Student: The target is actin-related protein 2/3 complex subunit 5 from Lipomycetaceae.

Target sequence: MALDFRRIDIDALDPENNIEPEYLIPPSIANLPPLSVAEIQSIGQSIRGSLSRGDHFGALQAALDQPPYTSSEDIKKIHLATVLELLSTIKSSDMSRVVEKLSSEQRDTLIKYLYKGMSLPETHGISGVLLAWFEKVTEIAGLGAIVRYLSDRRTV

Starting minibinder: SALEREKARVLAEIQDLKREREARLAAGENPGILRGFLKMQDIMERRARAYFAQELEKERRRLAAQ

In silico complex, binder last:
């Protein structure tokens, strides 16, 4: 993803004031390979399986628990499309209930997908759905969630 | 204070992103997408301002208790 929409000035910050997230990542995470196309497709099948069983929360956990931070942009786009399809399937009346069950890290990850999804031309027809989710998750995640989002350099 | 500097930095970043999107909208790019982004920017600005108002009030109370 281009960094132009949310990171323009953060990349210009004094390096002495930046603590790179990579310095703080446990070695096991830092050595993980990027997710492959096959792995992302397998995750997508798991999501769709959960949806077919009516398990909206389980589908969302599967979508949020493996963010493709180190994967190629093509793989990120494939996964994002699956996540956005899932978000479009969940009724607006269920959004609060689902978001309330998420962990703080899962809510932070959801914010990333929503913001990235709004940037894509193919999502124009669902911008209202994305805004509804964004309003709900930022309301529930607490006031600090936006500052955390703007400070997190990992991208989906 | 440190909180006031942090607030200024965060709000400036949100405004820079907003200005970039407004310029693209004025140039005729993807109006539906860019209007959606501007709405998200409005939400982000409101939440960030509320956050710093809360944190600055906590700081004021801590200093008054000393």
């Amino acid at each position: 993803m281009a960094l132009d929409f949310r990171r323009i000035d953060i990349d210009a910050l004094d390096p002495e004031n930046n603590i790179e997230p990579e310095y703080l990542i446990p070695p096991s995470i830092a050595n993980l390979p990027p997710l492959s196309v096959a792995e992302i497709q397998s995750i997508g099948q798991s999501i769709r399986g959960s949806l077919s069983r009516g398990d909206h929360f389980g589908a969302l956990q599967a979508a949020l628990d493996q963010p493709p931070y180190t994967s190629s942009e093509d793989i990120k786009k494939i996964h994002l499309a699956t996540v956005l399809e899932l978000l479009s399937t969940i009724k607006s009346s269920d959004m609060s209930r689902v978001v309330e069950k998420l962990s703080s890290e899962q809510r932070d990850t959801l914010i990333k997908y929503l913001y990235k999804g709004m940037s894509l031309p193919e999502t124009h027809g669902i911008s209202g759905v994305l805004l509804a989710w964004f309003e709900k998750v930022t309301e529930i995640a607490g006031l600090g969630a936006i500052v955390r989002y703007l400070s997190d350099r990992r991208t989906v | 204070s440190a909180l006031e500097r942090e607030k200024a930095r965060v709000l400036a970043e949100i405004q820079d992103l907003k200005r970039e999107r407004e310029a693209r909208l004025a140039a005729g790019e993807n109006p539906g997408i860019l209007r959606g982004f501007l709405k998200m920017q409005d939400i982000m600005e409101r939440r960030a301002r509320a956050y710093f108002a809360q944190e600055l009030e906590k700081e004021r109370r801590r200093l008054a208790a000393q």

All structures and outcomes here are computed predictions, with no experimental check.

What happens with methionine 44 to threonine, in the binder's second helix?

Tutor: It gives a large predicted loss. Met44 lies against the target's Tyr115, Phe134, Ile146, Tyr149 and Leu150. Threonine reaches only Ile146, and the binder shifts. A short, polar side chain probably cannot fill this hydrophobic pocket.

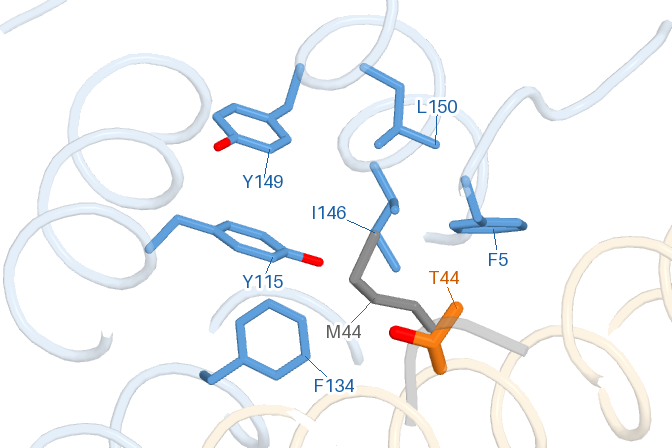
Methionine 44 to threonine, with the old side chain gray, the new one orange, and target residues including Tyr115, Phe134 and Ile146 blue. Throughout, dashed lines are the polar contacts of just the one model drawn; only those that persist from model to model count as bonds in the text.

Student: And next door, isoleucine 43 to tryptophan?

Tutor: That variant comes out far behind in the prediction. Ile43 rests on the target's Phe134 and Glu135, whereas with tryptophan the binder cannot be placed reliably. The double ring may be too bulky.

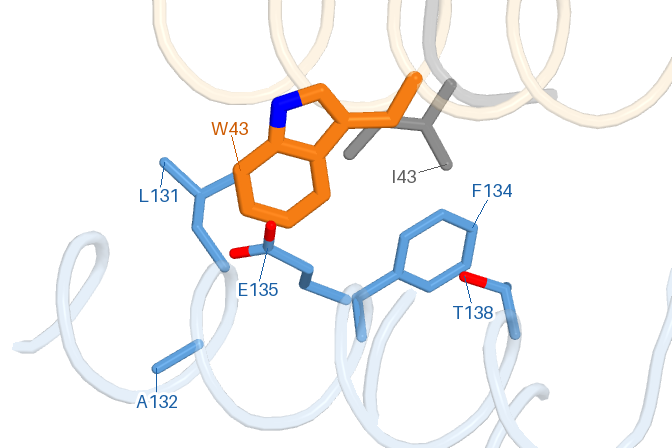
Isoleucine 43 to tryptophan, beside target Phe134, Glu135 and Thr138.

Student: What about leucine 17 to phenylalanine, in the first helix?

Tutor: It is predicted to be very damaging. Either side chain only grazes the target's Tyr115, so the contacts do not explain the loss.

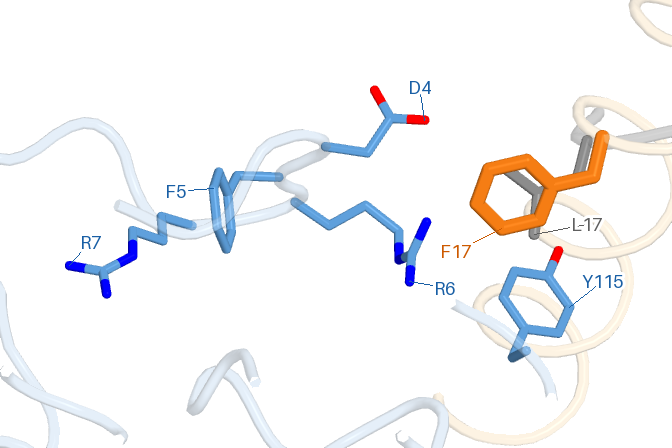
Leucine 17 to phenylalanine, with target Phe5, Arg6 and Tyr115.

Student: How does isoleucine 43 to phenylalanine fare?

Tutor: It is predicted to destabilize the complex greatly. Isoleucine's fit against target Phe134 and Glu135 gives way to an uncertain binding arrangement. Hydrophobicity alone seems insufficient here, and shape probably matters.

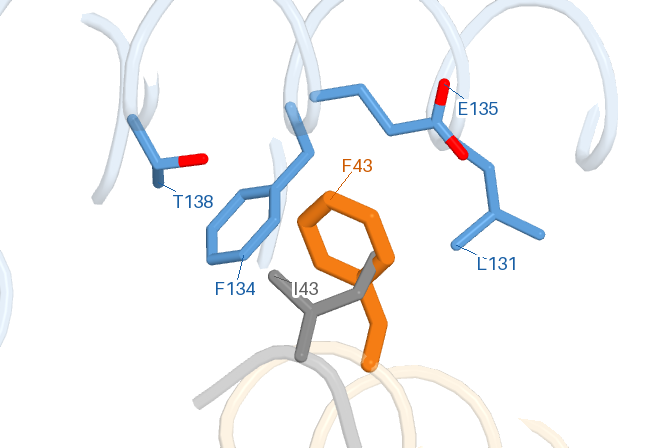
Isoleucine 43 to phenylalanine, near target Leu131, Phe134 and Glu135.

Student: And methionine 40 to tyrosine, in the second helix?

Tutor: Another large predicted loss. Met40 nestles among the target's Leu114, Tyr115, Met118 and Phe134, but no dependable placement emerges with tyrosine. A rigid ring tipped with a hydroxyl may suit this greasy hollow poorly.

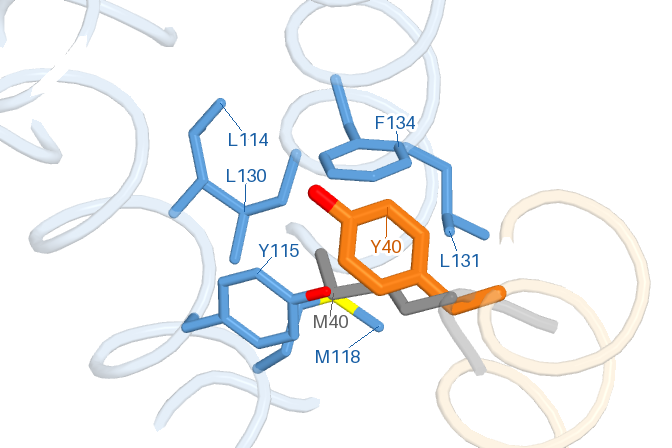
Methionine 40 to tyrosine, among target Leu114, Tyr115, Met118 and Phe134.

Student: What does methionine 40 to phenylalanine do?

Tutor: It also falls far behind in the prediction. The ring keeps methionine's partners and adds target Leu130 and Leu131, but the binder moves and its Met44 leaves target Tyr115. Making room for the ring apparently disturbs the neighboring fit.

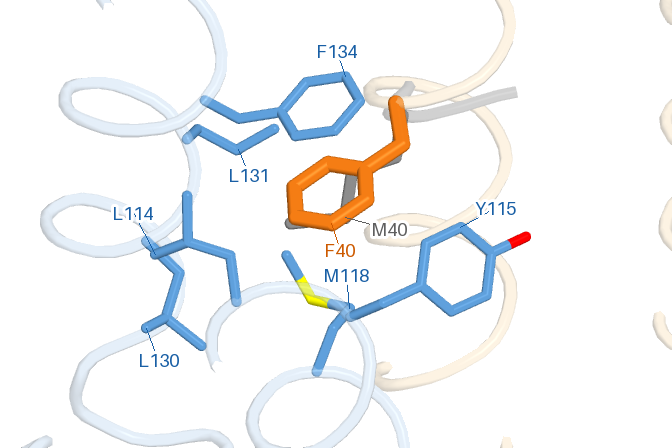
Methionine 40 to phenylalanine, with target Tyr115, Leu130, Leu131 and Phe134.

Student: And methionine 40 to leucine?

Tutor: In this design, it is predicted to be highly damaging. Leucine retains target Tyr115, Met118 and Phe134 but misses Leu114. The binder shifts, and its Ile43 loses target Glu135. Methionine's reach and flexibility may help seat the starting design.

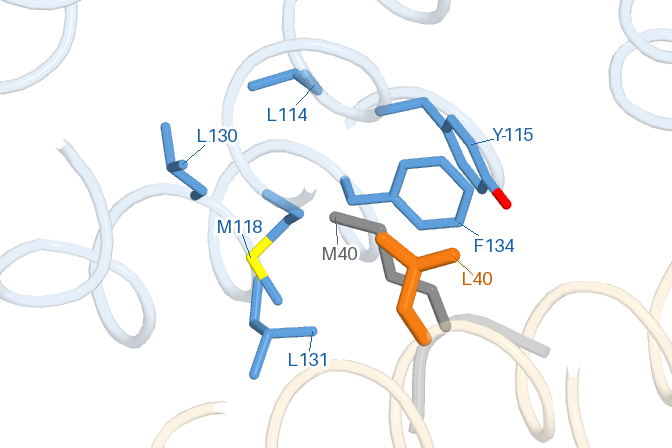
Methionine 40 to leucine, among target Leu114, Tyr115, Met118 and Phe134.

Student: Farther along that helix, what about alanine 50 to valine?

Tutor: The predicted loss is large. Alanine touches the target's Leu143, while valine makes no consistent contact. Its branched side chain may fit badly or favor the helix less.

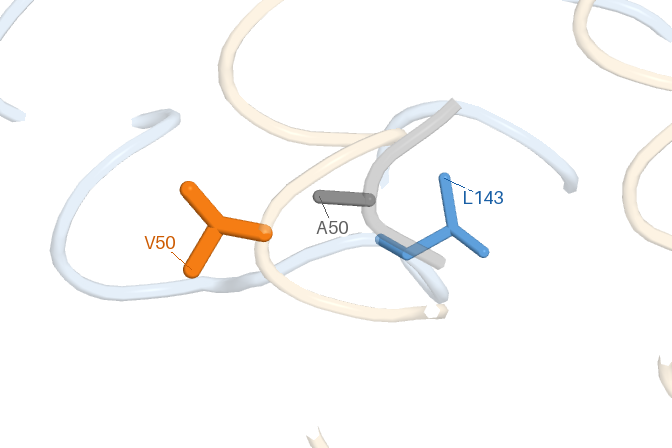
Alanine 50 to valine, beside target Leu143.

Student: How about isoleucine 14 to phenylalanine, in the first helix?

Tutor: That is predicted to destabilize the complex severely. Both residues meet the target's Leu150, but with phenylalanine the binder repositions and its Met44 loses that same leucine. The larger ring may pry the surfaces apart.

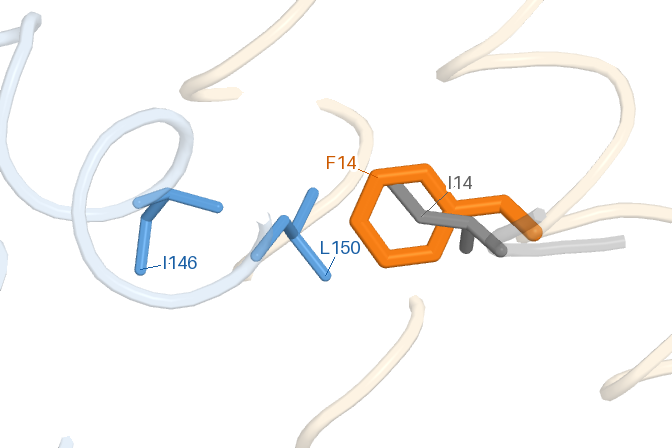
Isoleucine 14 to phenylalanine, near target Ile146 and Leu150.

Student: And one turn earlier, valine 10 to tyrosine?

Tutor: It comes out behind in the prediction, though less drastically. Valine's contact with target Val147 is exchanged for one with Leu143. The binder shifts, separating its Met44 from target Tyr115 and its Arg47 from target Ile146. Extra bulk again seems to disrupt packing elsewhere.

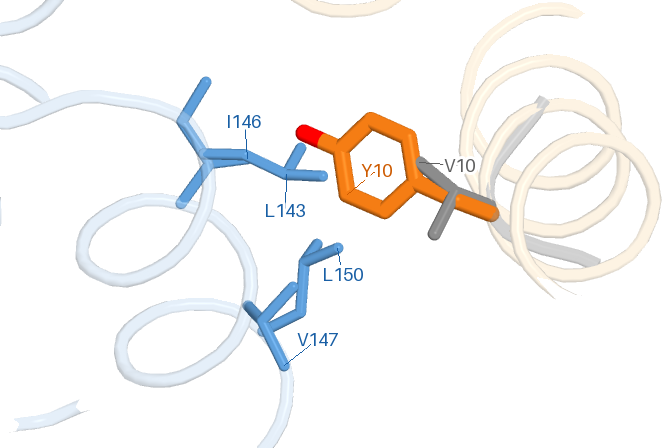
Valine 10 to tyrosine, with the old binder overlaid on the new pose, near target Leu143 and Val147.

Student: What happens with isoleucine 43 to arginine?

Tutor: A large predicted loss, so the starting design is still the current lead. Arginine might seem a partner for the target's Glu135, but the binder finds no reliable position. As with the aromatic substitutions, losing isoleucine's compact fit against target Phe134 may be the problem.

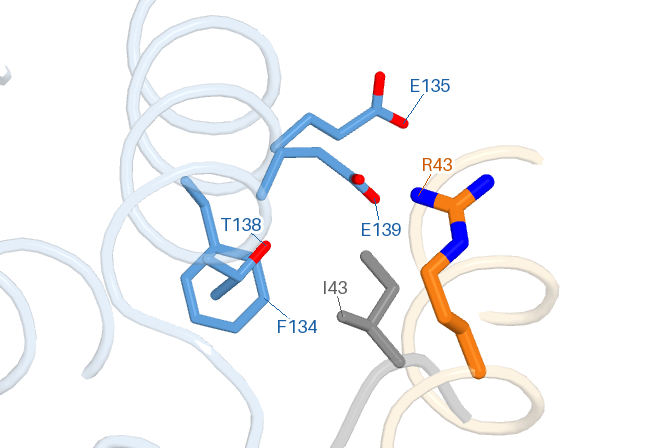
Isoleucine 43 to arginine, with target Phe134, Glu135 and Glu139.

Student: And isoleucine 33 to glutamine, early in the second helix?

Tutor: That is a predicted gain, and this variant becomes the current lead. Isoleucine leans on the target's Ser119, Pro121 and His124, where a helix runs into a loop. Glutamine touches Met118 and His124, and forms hydrogen bonds to Thr123 and the backbone of Met118 and Leu120. Its amide probably satisfies polar groups exposed at the helix end, which isoleucine cannot do.

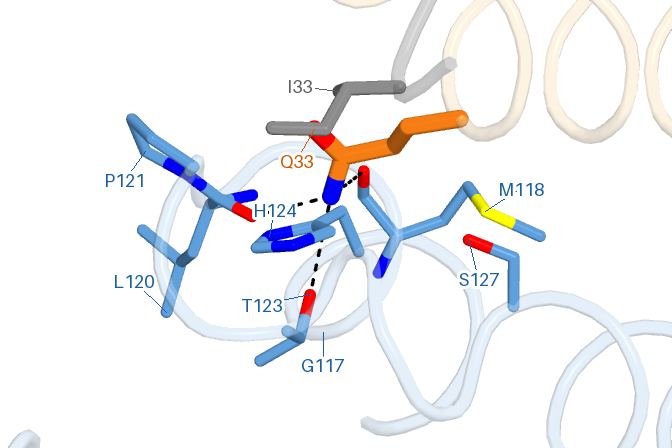
Isoleucine 33 to glutamine, among target Met118, Leu120, Thr123 and His124.

Student: One turn along, what does phenylalanine 37 to methionine do?

Tutor: It is predicted to be tolerated, with no real change, so Phe37 stays. Both side chains cover target Tyr115, Met118 and Ser119, suggesting that a ring is not essential. The binder's Gln33 adjusts, trading its backbone hydrogen bond with target Leu120 for one with Ser119.

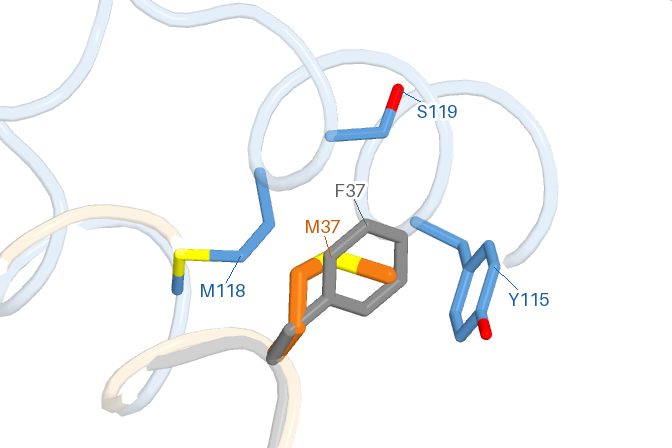
Phenylalanine 37 to methionine, with the old binder overlaid on the new pose, beside target Tyr115, Met118 and Ser119.

Student: What about methionine 40 to leucine in the current lead?

Tutor: Now it comes out about level in the prediction, and Met40 is kept. Leucine holds target Tyr115, Met118 and Phe134 but gives up Leu114, Leu130 and Leu131, which methionine reaches in this design. The binder's Gln33 also loses its packing against target Met118 and its bond to Leu120. Still, the same substitution is very damaging alongside Ile33, so Gln33 seems to make the interface more forgiving.

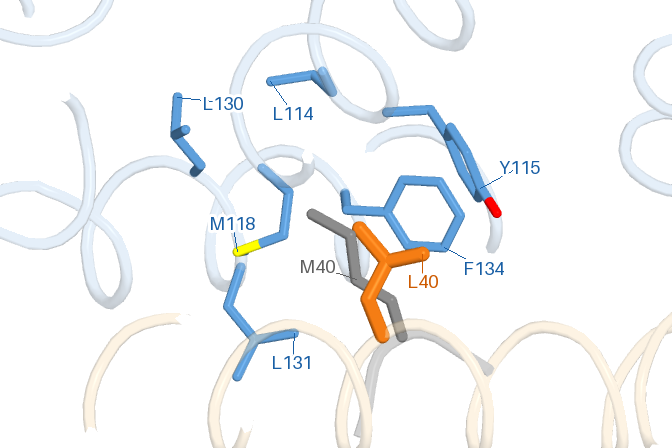
Methionine 40 to leucine, with target Leu114, Met118, Leu130, Leu131 and Phe134.

Student: And phenylalanine 37 to tyrosine?

Tutor: The prediction is essentially unchanged, and the substitution is not carried forward. Tyrosine lies on the same target residues, Tyr115, Met118 and Ser119, and its hydroxyl appears to add nothing.

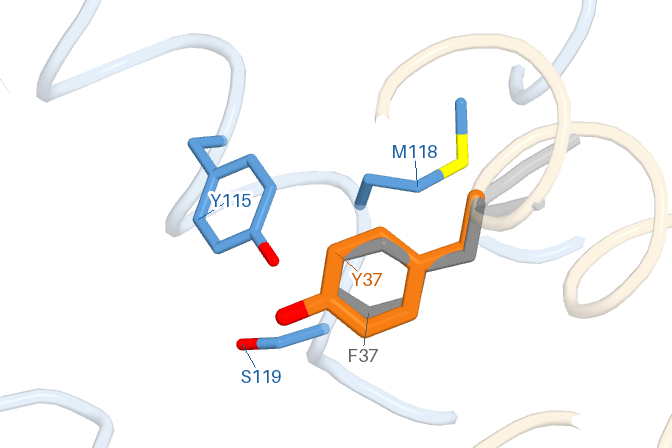
Phenylalanine 37 to tyrosine, against target Tyr115, Met118 and Ser119.

Student: How does glycine 36 to arginine fare, in the same helix?

Tutor: It is predicted to be advantageous, and joins Gln33 in the current lead. Glycine scarcely reaches the target's Met118 and Leu131. Arginine extends along Met118, Ser127, Gly128 and Leu131 and hydrogen-bonds to Ser127, although the binder's Met40 loses target Leu114 and Leu130. A side chain here may fill a gap, and replacing glycine may also steady the helix.

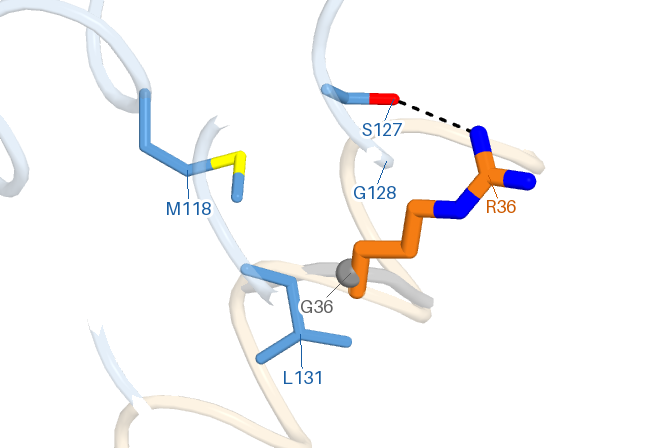
Glycine 36 to arginine, beside target Met118, Ser127, Gly128 and Leu131.

Student: Then what about arginine 36 to alanine?

Tutor: There is no clear predicted gain or loss, so Arg36 remains. Alanine still touches target Met118 and Ser127, without the hydrogen bond, and the binder's Ile43 picks up target Glu135. This suggests that arginine's charge and length matter less than having a helix-friendly side chain in place of glycine.

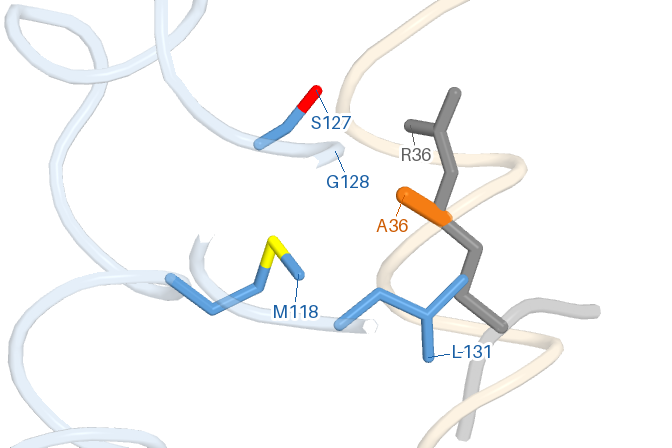
Arginine 36 to alanine, with target Met118, Ser127, Gly128 and Leu131.

Student: And glutamate 13 to glutamine, in the first helix?

Tutor: It is predicted to be neutral, and Glu13 stays. In the current lead, glutamate only brushes the target's Leu150. Uncharged glutamine settles against it, but that contact seems to count for little.

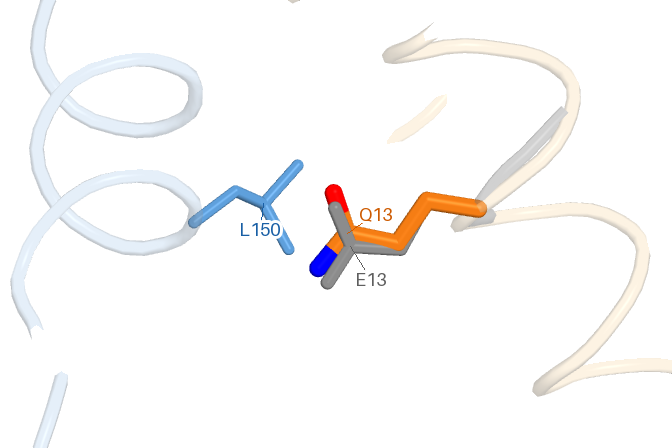
Glutamate 13 to glutamine, near target Leu150.

Student: Which design is best overall?

Tutor: The one combining isoleucine 33 to glutamine with glycine 36 to arginine. It comes out far ahead of the start in the prediction, with a confidently modelled interface.

Final sequence: SALEREKARVLAEIQDLKREREARLAAGENPGQLRRFLKMQDIMERRARAYFAQELEKERRRLAAQ

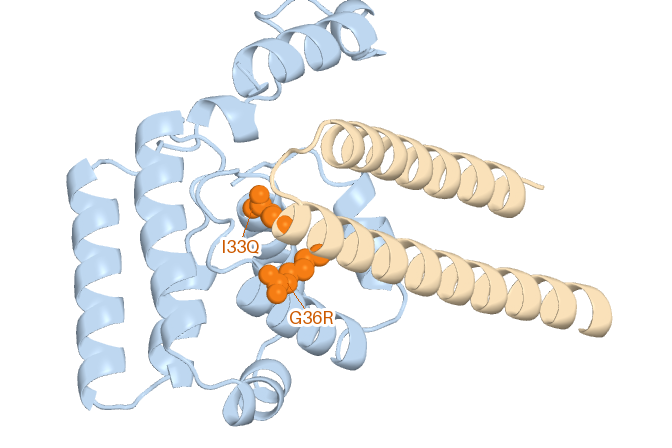
The whole final complex, with the target pale blue, the binder pale orange, and the substituted Gln33 and Arg36 side chains as orange spheres.

Student: So what does this target want from a binder?

Tutor: The predictions favor a helix laying closely fitted hydrophobic side chains across the target's Tyr115, Met118, Phe134 and Ile146. On the binder, that means long, flexible Met44, compact Ile43, and Met40, where leucine is tolerated once Gln33 is present. Position 37 accepts phenylalanine, tyrosine or methionine. Beside this core, they favor glutamine at 33 to hydrogen-bond with the target's helix end and loop, and arginine or alanine at 36.

In the model, binder Gln41 also hydrogen-bonds to target Tyr115, binder Arg47 bonds to the backbone of target Thr138 and Ala141, and binder Tyr51 and Phe52 cover target Val147, though no variant tests their importance.

Judging from the starting design, the predictions disfavor aromatic rings at binder positions 10, 14, 17, 40 and 43, as well as arginine at 43, threonine at 44 and valine in place of small Ala50. They favor preserving the fit of the hydrophobic core and adding contacts at its edge.